# A two-helix minibinder against glycine cleavage system H protein

The starting design is a 74-residue minibinder that lays two helices across the glycine cleavage system H protein from Bacteroidota. Structures and binding changes alike are computed predictions, not measurements.

Target sequence: MELPKDLHYFKEHTWVRIENKTATVGITAFAQKELGEIVYVDLPNVNHNFKQDEVFGSVEAIKTVSDLFMPLSGKIIETNEQLLKEPTLVNSNPFDNGWMVKIEIEDLRETENLLTAEQYAQLNN

Starting binder sequence: SGEEAARRERNRLRREALEKLMALRAARYVEYREKLARYEREGRSEEEIAEMRRKIAKFIRSYARAKRLKEAAQ

Predicted starting complex, target first:
């Protein structure tokens, strides 16, 4: 499975794209493949705060439901409203149009707890 | 206003999505209840039966949460 090398990864299968003090968050291609077809994504309201490793939402697939774990502490500044109409974007385009939330990062030092693509691949092979 | 209209449309879309999810979970619940009953009649292992019960519990929780979210999407 493709793992973009310009992203950071979290042990609970979220990816992070960091741009200055903001980050975009979604789930990996491995996670969506394991879940199967996604039918609803339950995301928090803007302005709510979450700590690293805290559950911030959930993904409802045909077969199961799974929690979404925050890879960096931060405040929700945007949610992907396209997922309301087309939740399968998470399946077809997990690293781009299938993004879930954007956050204002609380503590950039937490990036030390994230994984590179290679480290994440080793953990999940 | 345009902003209020957009909010109402988002809530309408959210309610529609949650209705579909509720229908899906209700159908999966019935399917898995029947499968559980079959497993019990067949004398399947306690682990297999426990796994089925865990899946059923997940669907019940998903349905209940979807219902609460739908009611909140006014």
């Amino acid at each position: 499975m493709e793992l973009p090398k310009d992203l950071h990864y979290f042990k609970e299968h979220t990816w992070v794209r960091i741009e200055n003090k903001t980050a975009t968050v979604g789930i990996t291609a491995f996670a969506q493949k394991e879940l199967g077809e996604i039918v609803y994504v339950d995301l928090p309201n803007v302005n709510h705060n979450f700590k690293q490793d805290e559950v911030f939402g959930s993904v409802e697939a045909i077969k199961t439901v799974s929690d979404l774990f925050m890879p960096l502490s931060g405040k929700i500044i945007e949610t992907n409203e396209q997922l309301l109409k087309e939740p399968t974007l998470v399946n077809s385009n997990p690293f781009d149009n299938g993004w879930m939330v954007k956050i204002e990062i609380e503590d950039l030092r937490e990036t030390e707890n994230l994984l590179t693509a290679e480290q994440y691949a080793q953990l999940n092979n | 206003s345009g902003e209020e209209a957009a909010r109402r449309e988002r809530n309408r879309l959210r309610r529609e999505a949650l209705e579909k999810l509720m229908a899906l979970r209700a159908a999966r619940y019935v399917e898995y209840r029947e499968k559980l009953a079959r497993y019990e009649r067949e004398g399947r292992s306690e682990e297999e039966i426990a796994e089925m019960r865990r899946k059923i519990a997940k669907f019940i929780r998903s349905y209940a949460r979807a219902k609460r979210l739908k009611e909140a999407a006014q």

Early in the binder's first helix, Arg10, Leu13 and Arg14 meet a helical patch of the target made of Glu81, Leu84 and Lys85. Further along, binder Ala17, Leu18 and Leu21 gather around Tyr40 on a target strand, and binder Leu24 covers target Val39 and Ile62. Binder Arg25 pairs with target Glu60 and hydrogen-bonds to the backbone around the target's Ile62–Lys63 loop.

From the second helix, Lys58 and Phe59 rest on target Val65 and Lys63, respectively. Binder Ser62 hydrogen-bonds to target Glu60, and binder Arg65 forms a salt bridge with target Asp42.

Every swap is in the binder, and each variant is made from and compared with the template, the best design up to that point.

## 1. Lys58→Met/Phe59→Glu

Lys58 lies against target Val65, and Phe59 against target Lys63. The double swap is predicted to be highly advantageous, and this variant becomes the template.

Met58 only grazes target Lys63, Thr64 and Val65, and Glu59 has no steady partner. Elsewhere, binder Arg28 replaces Leu24 against target Ile62, and binder Arg65 gains a hydrogen bond to target Ser58. Less positive charge near target Lys63 may help, but neither swap can be credited alone.

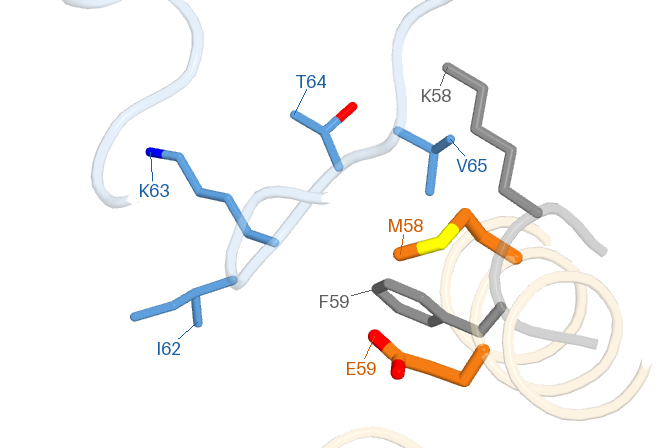
Lys58→Met/Phe59→Glu beside target Ile62 to Val65, with old side chains gray, new ones orange and target residues blue. The close-ups each come from a single predicted structure, whose polar contacts are dashed; the text goes by what most predictions agree on, which may be fewer bonds.

## 2. Arg25→Ile/Leu69→Glu

Arg25 bonds to target Glu60 and the backbone of Ala61 and Ile62, while Leu69 brushes target Tyr40 and Asp42. Predicted affinity is far lower, so the template stays.

The variant cannot be placed reliably on the target. Isoleucine can make none of arginine's polar bonds, and Glu69 may repel target Asp42; either could contribute.

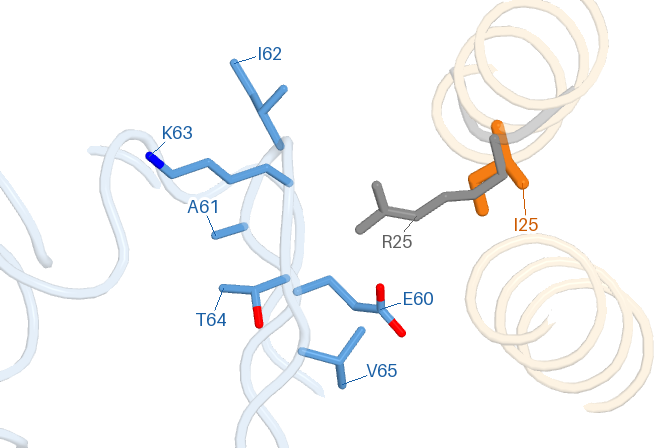
Arg25→Ile overlaid on the template's pose, beside target Glu60 to Val65.

## 3. Leu18→Arg/Arg25→Trp/Arg65→Ile

Leu18 sits on target Tyr40, and the two arginines pair with target Glu60 and Asp42. By the score this variant is far inferior, and it is dropped.

No dependable binding position emerges. Removing two salt bridges while putting a charge into a hydrophobic contact plausibly leaves too little to hold the helices in place.

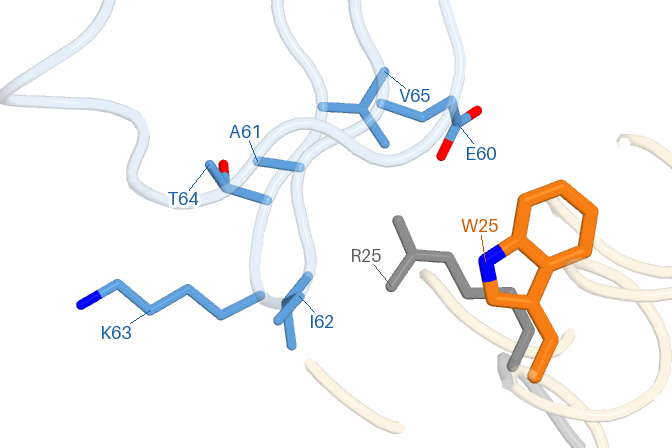
Arg25→Trp laid onto the template's pose, with target Glu60 to Val65.

## 4. Ser62→Val

The hydroxyl of binder Ser62 hydrogen-bonds to target Glu60. Valine is predicted to be damaging, and serine stays.

Val62 makes only glancing contact with target Glu60 and Val65. Binder Leu21 also loses target Glu60, and binder Arg28 lets go of target Ile62. A small hydrogen-bond donor probably suits the carboxylate better than a branched, nonpolar side chain.

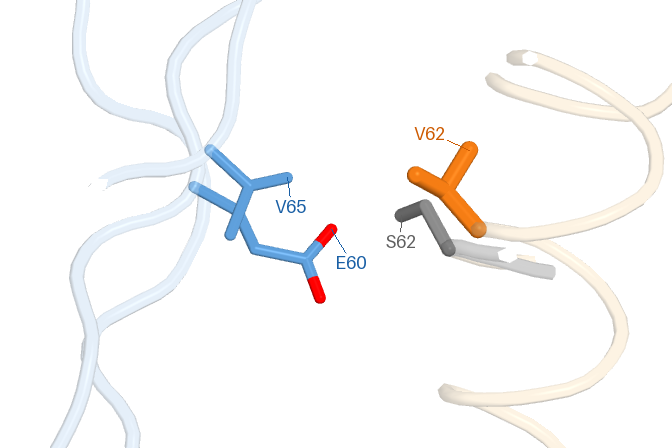
Ser62→Val with target Glu60 and Val65.

## 5. Arg10→His/Arg14→Trp

Arg10 forms a salt bridge with target Glu81, and Arg14 leans on target Leu84. This pair has much lower predicted affinity and is not kept.

Its placement is too uncertain to read contacts from. Histidine, shorter and mostly neutral, is likely a poor partner for target Glu81, and tryptophan may be too bulky beside target Leu84.

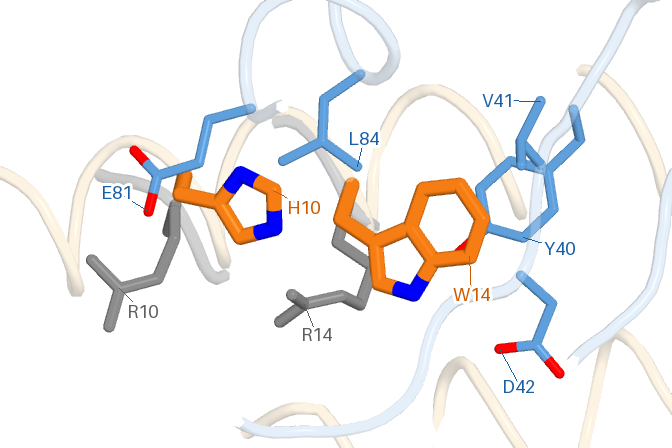
Arg10→His/Arg14→Trp on the template's pose, near target Tyr40, Asp42, Glu81 and Leu84.

## 6. Arg14→Lys

Arg14, which rests on target Leu84, changes alone and keeps its charge. The variant is superior by the score and becomes the template.

Lys14 rests on the same leucine, so the contacts do not explain the gain. Its smaller charged tip may simply be easier to accommodate.

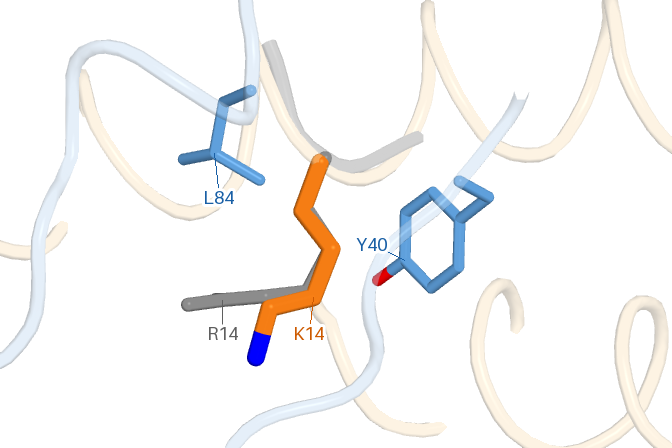
Arg14→Lys with target Tyr40 and Leu84.

## 7. Leu18→Met/Leu69→Phe

Leu18 presses on target Tyr40, while Leu69 just reaches target Tyr40 and Asp42. Together the swaps are predicted to be severely damaging, and both leucines remain.

There is no trustworthy pose for this variant. Both new side chains are still hydrophobic, which suggests that size and shape matter around target Tyr40.

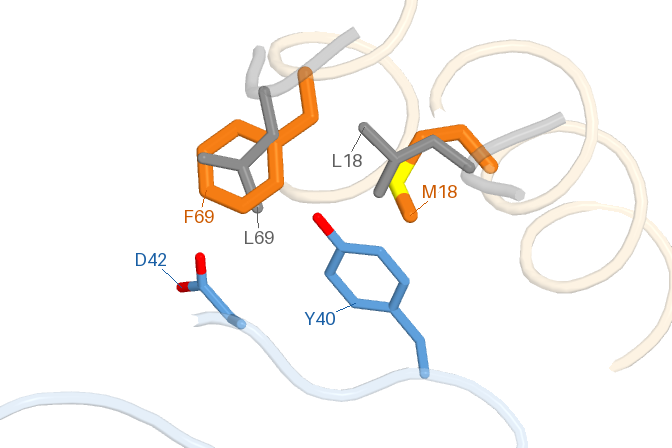
Leu18→Met/Leu69→Phe with target Tyr40 and Asp42.

## 8. Leu13→Arg/Arg28→Asn/Glu59→Phe

Leu13 covers target Leu84 and Lys85. Arg28 lies along target Ile62 and Lys63, bonding to the former's backbone, and Glu59 skims target Ile62. Predicted affinity is higher, and all three swaps enter the template.

Arg13 keeps the contact with target Leu84, despite the like charge of Lys85 nearby. Asn28 preserves the backbone bond, and the restored Phe59 lies against target Lys63. That lysine also gains a salt bridge from binder Glu31 and a backbone hydrogen bond from binder Lys55, while binder Arg25 bonds to the backbone of target Thr64. A fuller grip on the loop may explain the gain, though the swaps are not separated here.

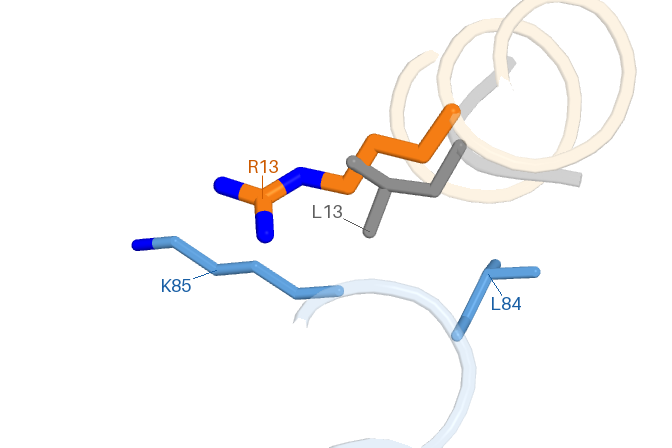
Leu13→Arg with target Leu84 and Lys85.

## 9. Arg13→Val/Leu18→Ala/Lys55→Gln

Arg13 touches target Leu84, Leu18 sits on target Tyr40, and Lys55 bonds to the backbone of target Lys63. The result is far inferior by the score and is set aside.

Val13 covers target Leu84 and Lys85, but Ala18 hardly reaches the tyrosine and Gln55 has no lasting contact. Binder Leu69 now leans on target Tyr40, apparently too little to offset the losses at two sites.

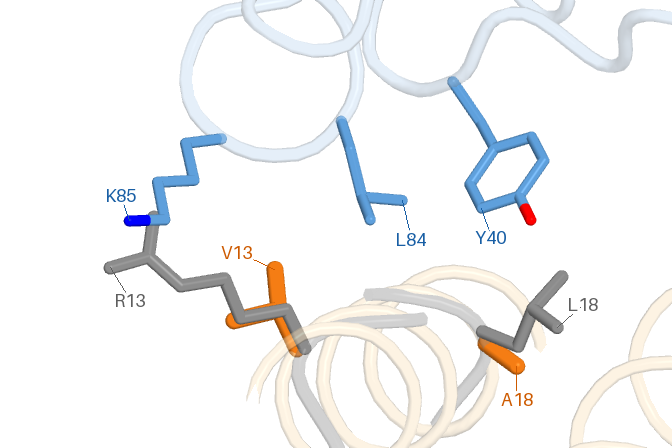
Arg13→Val/Leu18→Ala with target Tyr40, Leu84 and Lys85.

## 10. Leu21→Val/Phe59→Asp

Leu21 spans target Tyr40 and Glu60, and Phe59 flanks target Lys63. Predicted affinity is much lower, leaving the template unchanged.

Val21 keeps both partners, whereas Asp59 holds none, and binder Lys55 loses its backbone bond. Thinner packing at position 21 or loss of the ring may be responsible. An acid at 59 is not necessarily the cause, since earlier templates carry glutamate there.

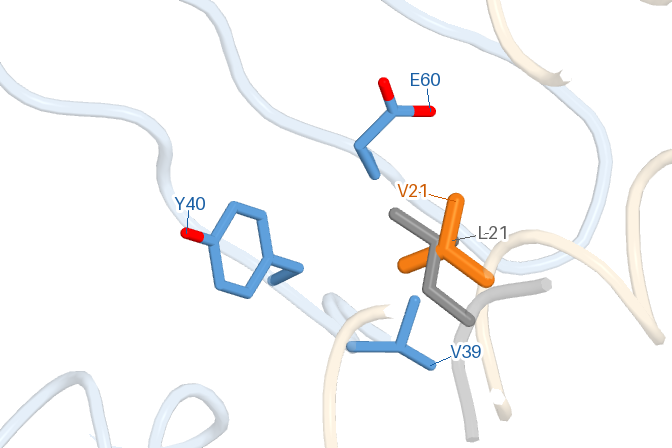
Leu21→Val with target Val39, Tyr40 and Glu60.

## 11. Phe59→Arg

Here Phe59, the ring against target Lys63, is swapped alone. The change is predicted to be strongly damaging, so phenylalanine stays.

Arg59 hydrogen-bonds to the backbone of target Ile62 and Lys63. However, binder Glu31, Leu24 and Arg25 lose their respective contacts with target Lys63, Ile62 and Thr64. A positive charge beside the target's lysine probably unsettles more than the new bonds repay.

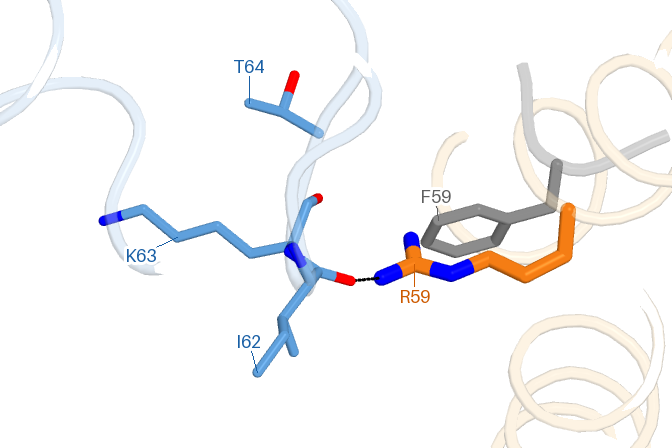
Phe59→Arg with target Ile62, Lys63 and Thr64.

## 12. Arg41→Ala/Lys55→Leu/Lys70→Arg

Of these three residues, only Lys55 has a steady contact, to the backbone of target Lys63. The swaps are predicted to be tolerated, with essentially no change, and the template is retained.

Leu55 lies against target Lys63, as binder Met58 now does, and positions 41 and 70 remain unengaged. The added packing may balance the lost hydrogen bond and several contacts lost along the first helix.

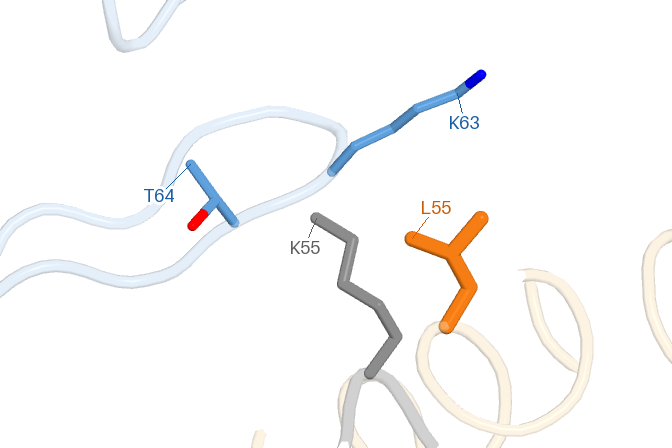
Lys55→Leu with target Lys63 and Thr64.

## 13. Lys14→Met/Phe59→Gln/Leu69→Arg

Lys14 meets target Leu84, Phe59 meets target Lys63, and Leu69 sits at the fringe of target Tyr40 and Asp42. This variant is inferior by the score and goes no further.

Met14 stays on the leucine, and Arg69 gains a salt bridge to target Asp42 and a backbone bond to target Leu43. Gln59 bonds to the backbone of target Lys63, while binder Lys55 ceases to. Giving up the ring at 59 or the charge at 14 may outweigh these additions.

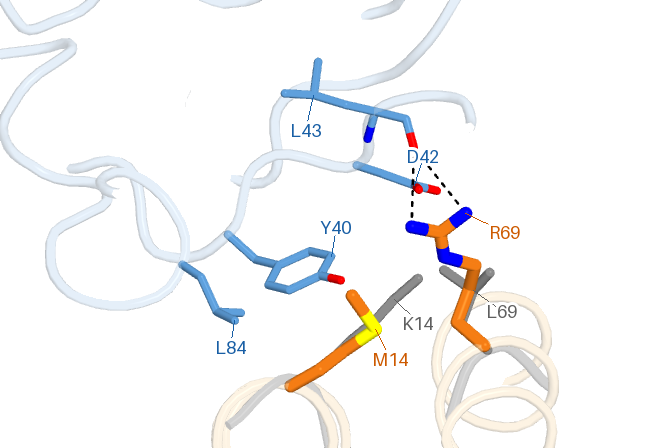
Lys14→Met/Leu69→Arg with target Tyr40, Asp42, Leu43 and Leu84.

## 14. Leu24→Ser

Leu24 bridges target Val39 and Ile62. With serine, predicted affinity is far lower, and the swap is discarded.

Ser24 scarcely reaches target Ile62, and binder Arg25 loses its bond to target Thr64. A small polar residue likely leaves this hydrophobic patch uncovered and the adjacent loop less well supported.

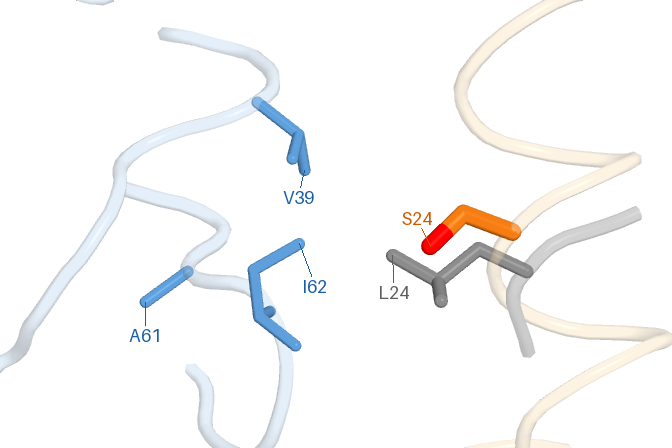
Leu24→Ser with target Val39, Ala61 and Ile62.

## 15. Arg10→Ile/Glu31→Asp/Ser62→Tyr

Arg10 and Glu31 form salt bridges with target Glu81 and Lys63, and Ser62 bonds to target Glu60. The combination is predicted to be damaging, and the template stands.

Ile10 makes only faint contact, and the shorter Asp31 has no stable partner. Tyr62 lies on target Thr64 and Val65 in place of binder Met58 and bonds to the valine's backbone. Binder Arg65 picks up target Glu60, but these gains seem insufficient to replace the original polar contacts.

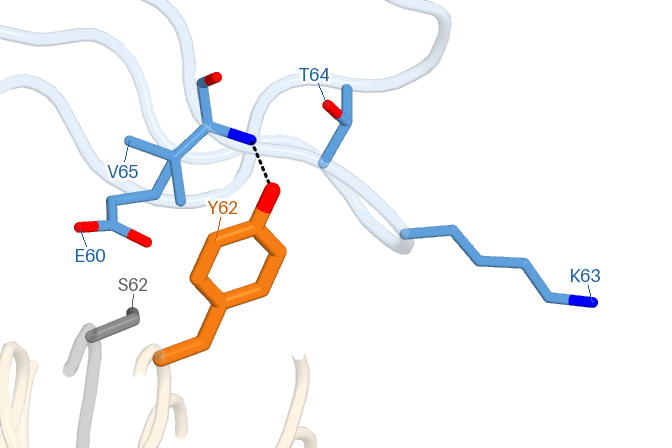
Ser62→Tyr with target Glu60, Lys63, Thr64 and Val65.

## 16. Lys14→Arg

Lys14, against target Leu84, returns to the starting arginine. By the score the reversal is far inferior, so lysine is kept.

The binder no longer has a reliable placement. The direction agrees with variant 6, but earlier templates do dock with Arg14. The surrounding sequence probably matters, perhaps through crowding with the binder's neighboring Arg13.

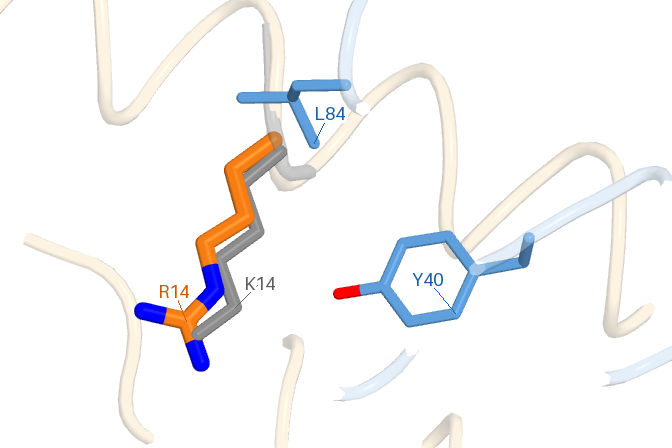
Lys14→Arg overlaid on the template's pose, with target Tyr40 and Leu84.

## 17. Arg25→Ile/Leu69→Lys

Arg25 ties target Glu60 to the backbone of Ala61, Ile62 and Thr64, while Leu69 lightly touches target Tyr40 and Asp42. Predicted affinity is much lower, and neither swap is adopted.

Ile25 has no steady contact. Lys69 pairs with target Asp42, binder Arg65 shifts from that aspartate to target Glu60, and binder Ser62 loses its hydrogen bond. The rearranged salt bridges apparently cannot replace the hold of Arg25 on the loop backbone.

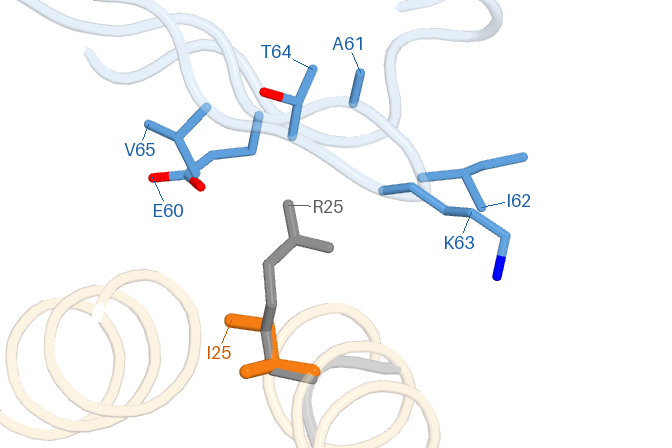
Arg25→Ile with target Glu60 to Val65.

## The final design

The best design is variant 8, which is far superior to the start by the score and has a confidently predicted interface. Its net changes are Leu13→Arg/Arg14→Lys/Arg28→Asn/Lys58→Met, with position 59 back at phenylalanine.

Final binder sequence: SGEEAARRERNRRKREALEKLMALRAANYVEYREKLARYEREGRSEEEIAEMRRKIAMFIRSYARAKRLKEAAQ

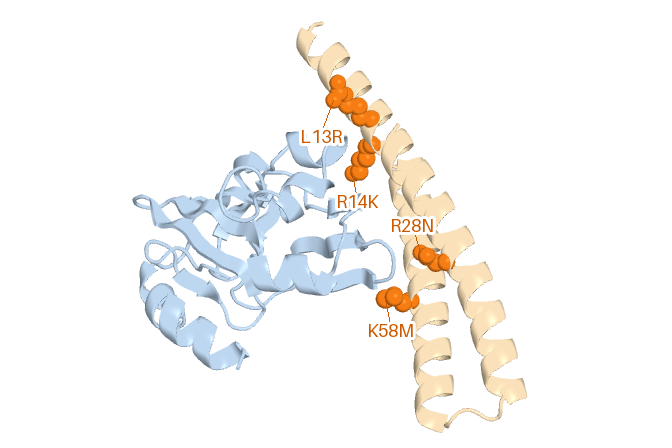
The final complex, with the target pale blue, the binder pale orange and side chains that differ from the start as orange spheres.

## What the target wants from a binder

The predictions favor a hydrophobic stripe on the binder's first helix, with Ala17, Leu18 and Leu21 around target Tyr40 and Leu24 across target Val39 and Ile62. Leu24 is supported by a single swap, while the evidence for Leu18 and Leu21 comes from combinations.

Beside this stripe they favor specific polar partners: binder Arg25 and a small hydroxyl at 62 for target Glu60, Arg65 for target Asp42, and Arg10 for target Glu81. Every variant lacking Arg25 fares far worse, though each carries other swaps too. At the target's Ile62–Lys63 loop, the preferred binder combines Asn28 on the backbone, Glu31 opposite the charge, and Tyr32 and Phe59 against the lysine, with Met58 on nearby target Thr64 and Val65. Against target Leu84, lysine is favored over arginine at binder position 14. Binder positions 41, 55 and 70 appear more permissive.

The predictions argue against shrinking the stripe's leucines, placing arginine at binder position 59, or replacing binder Ser62 with a nonpolar side chain. They also discourage trading established contacts for a new salt bridge from position 69, which rescues neither variant that forms it.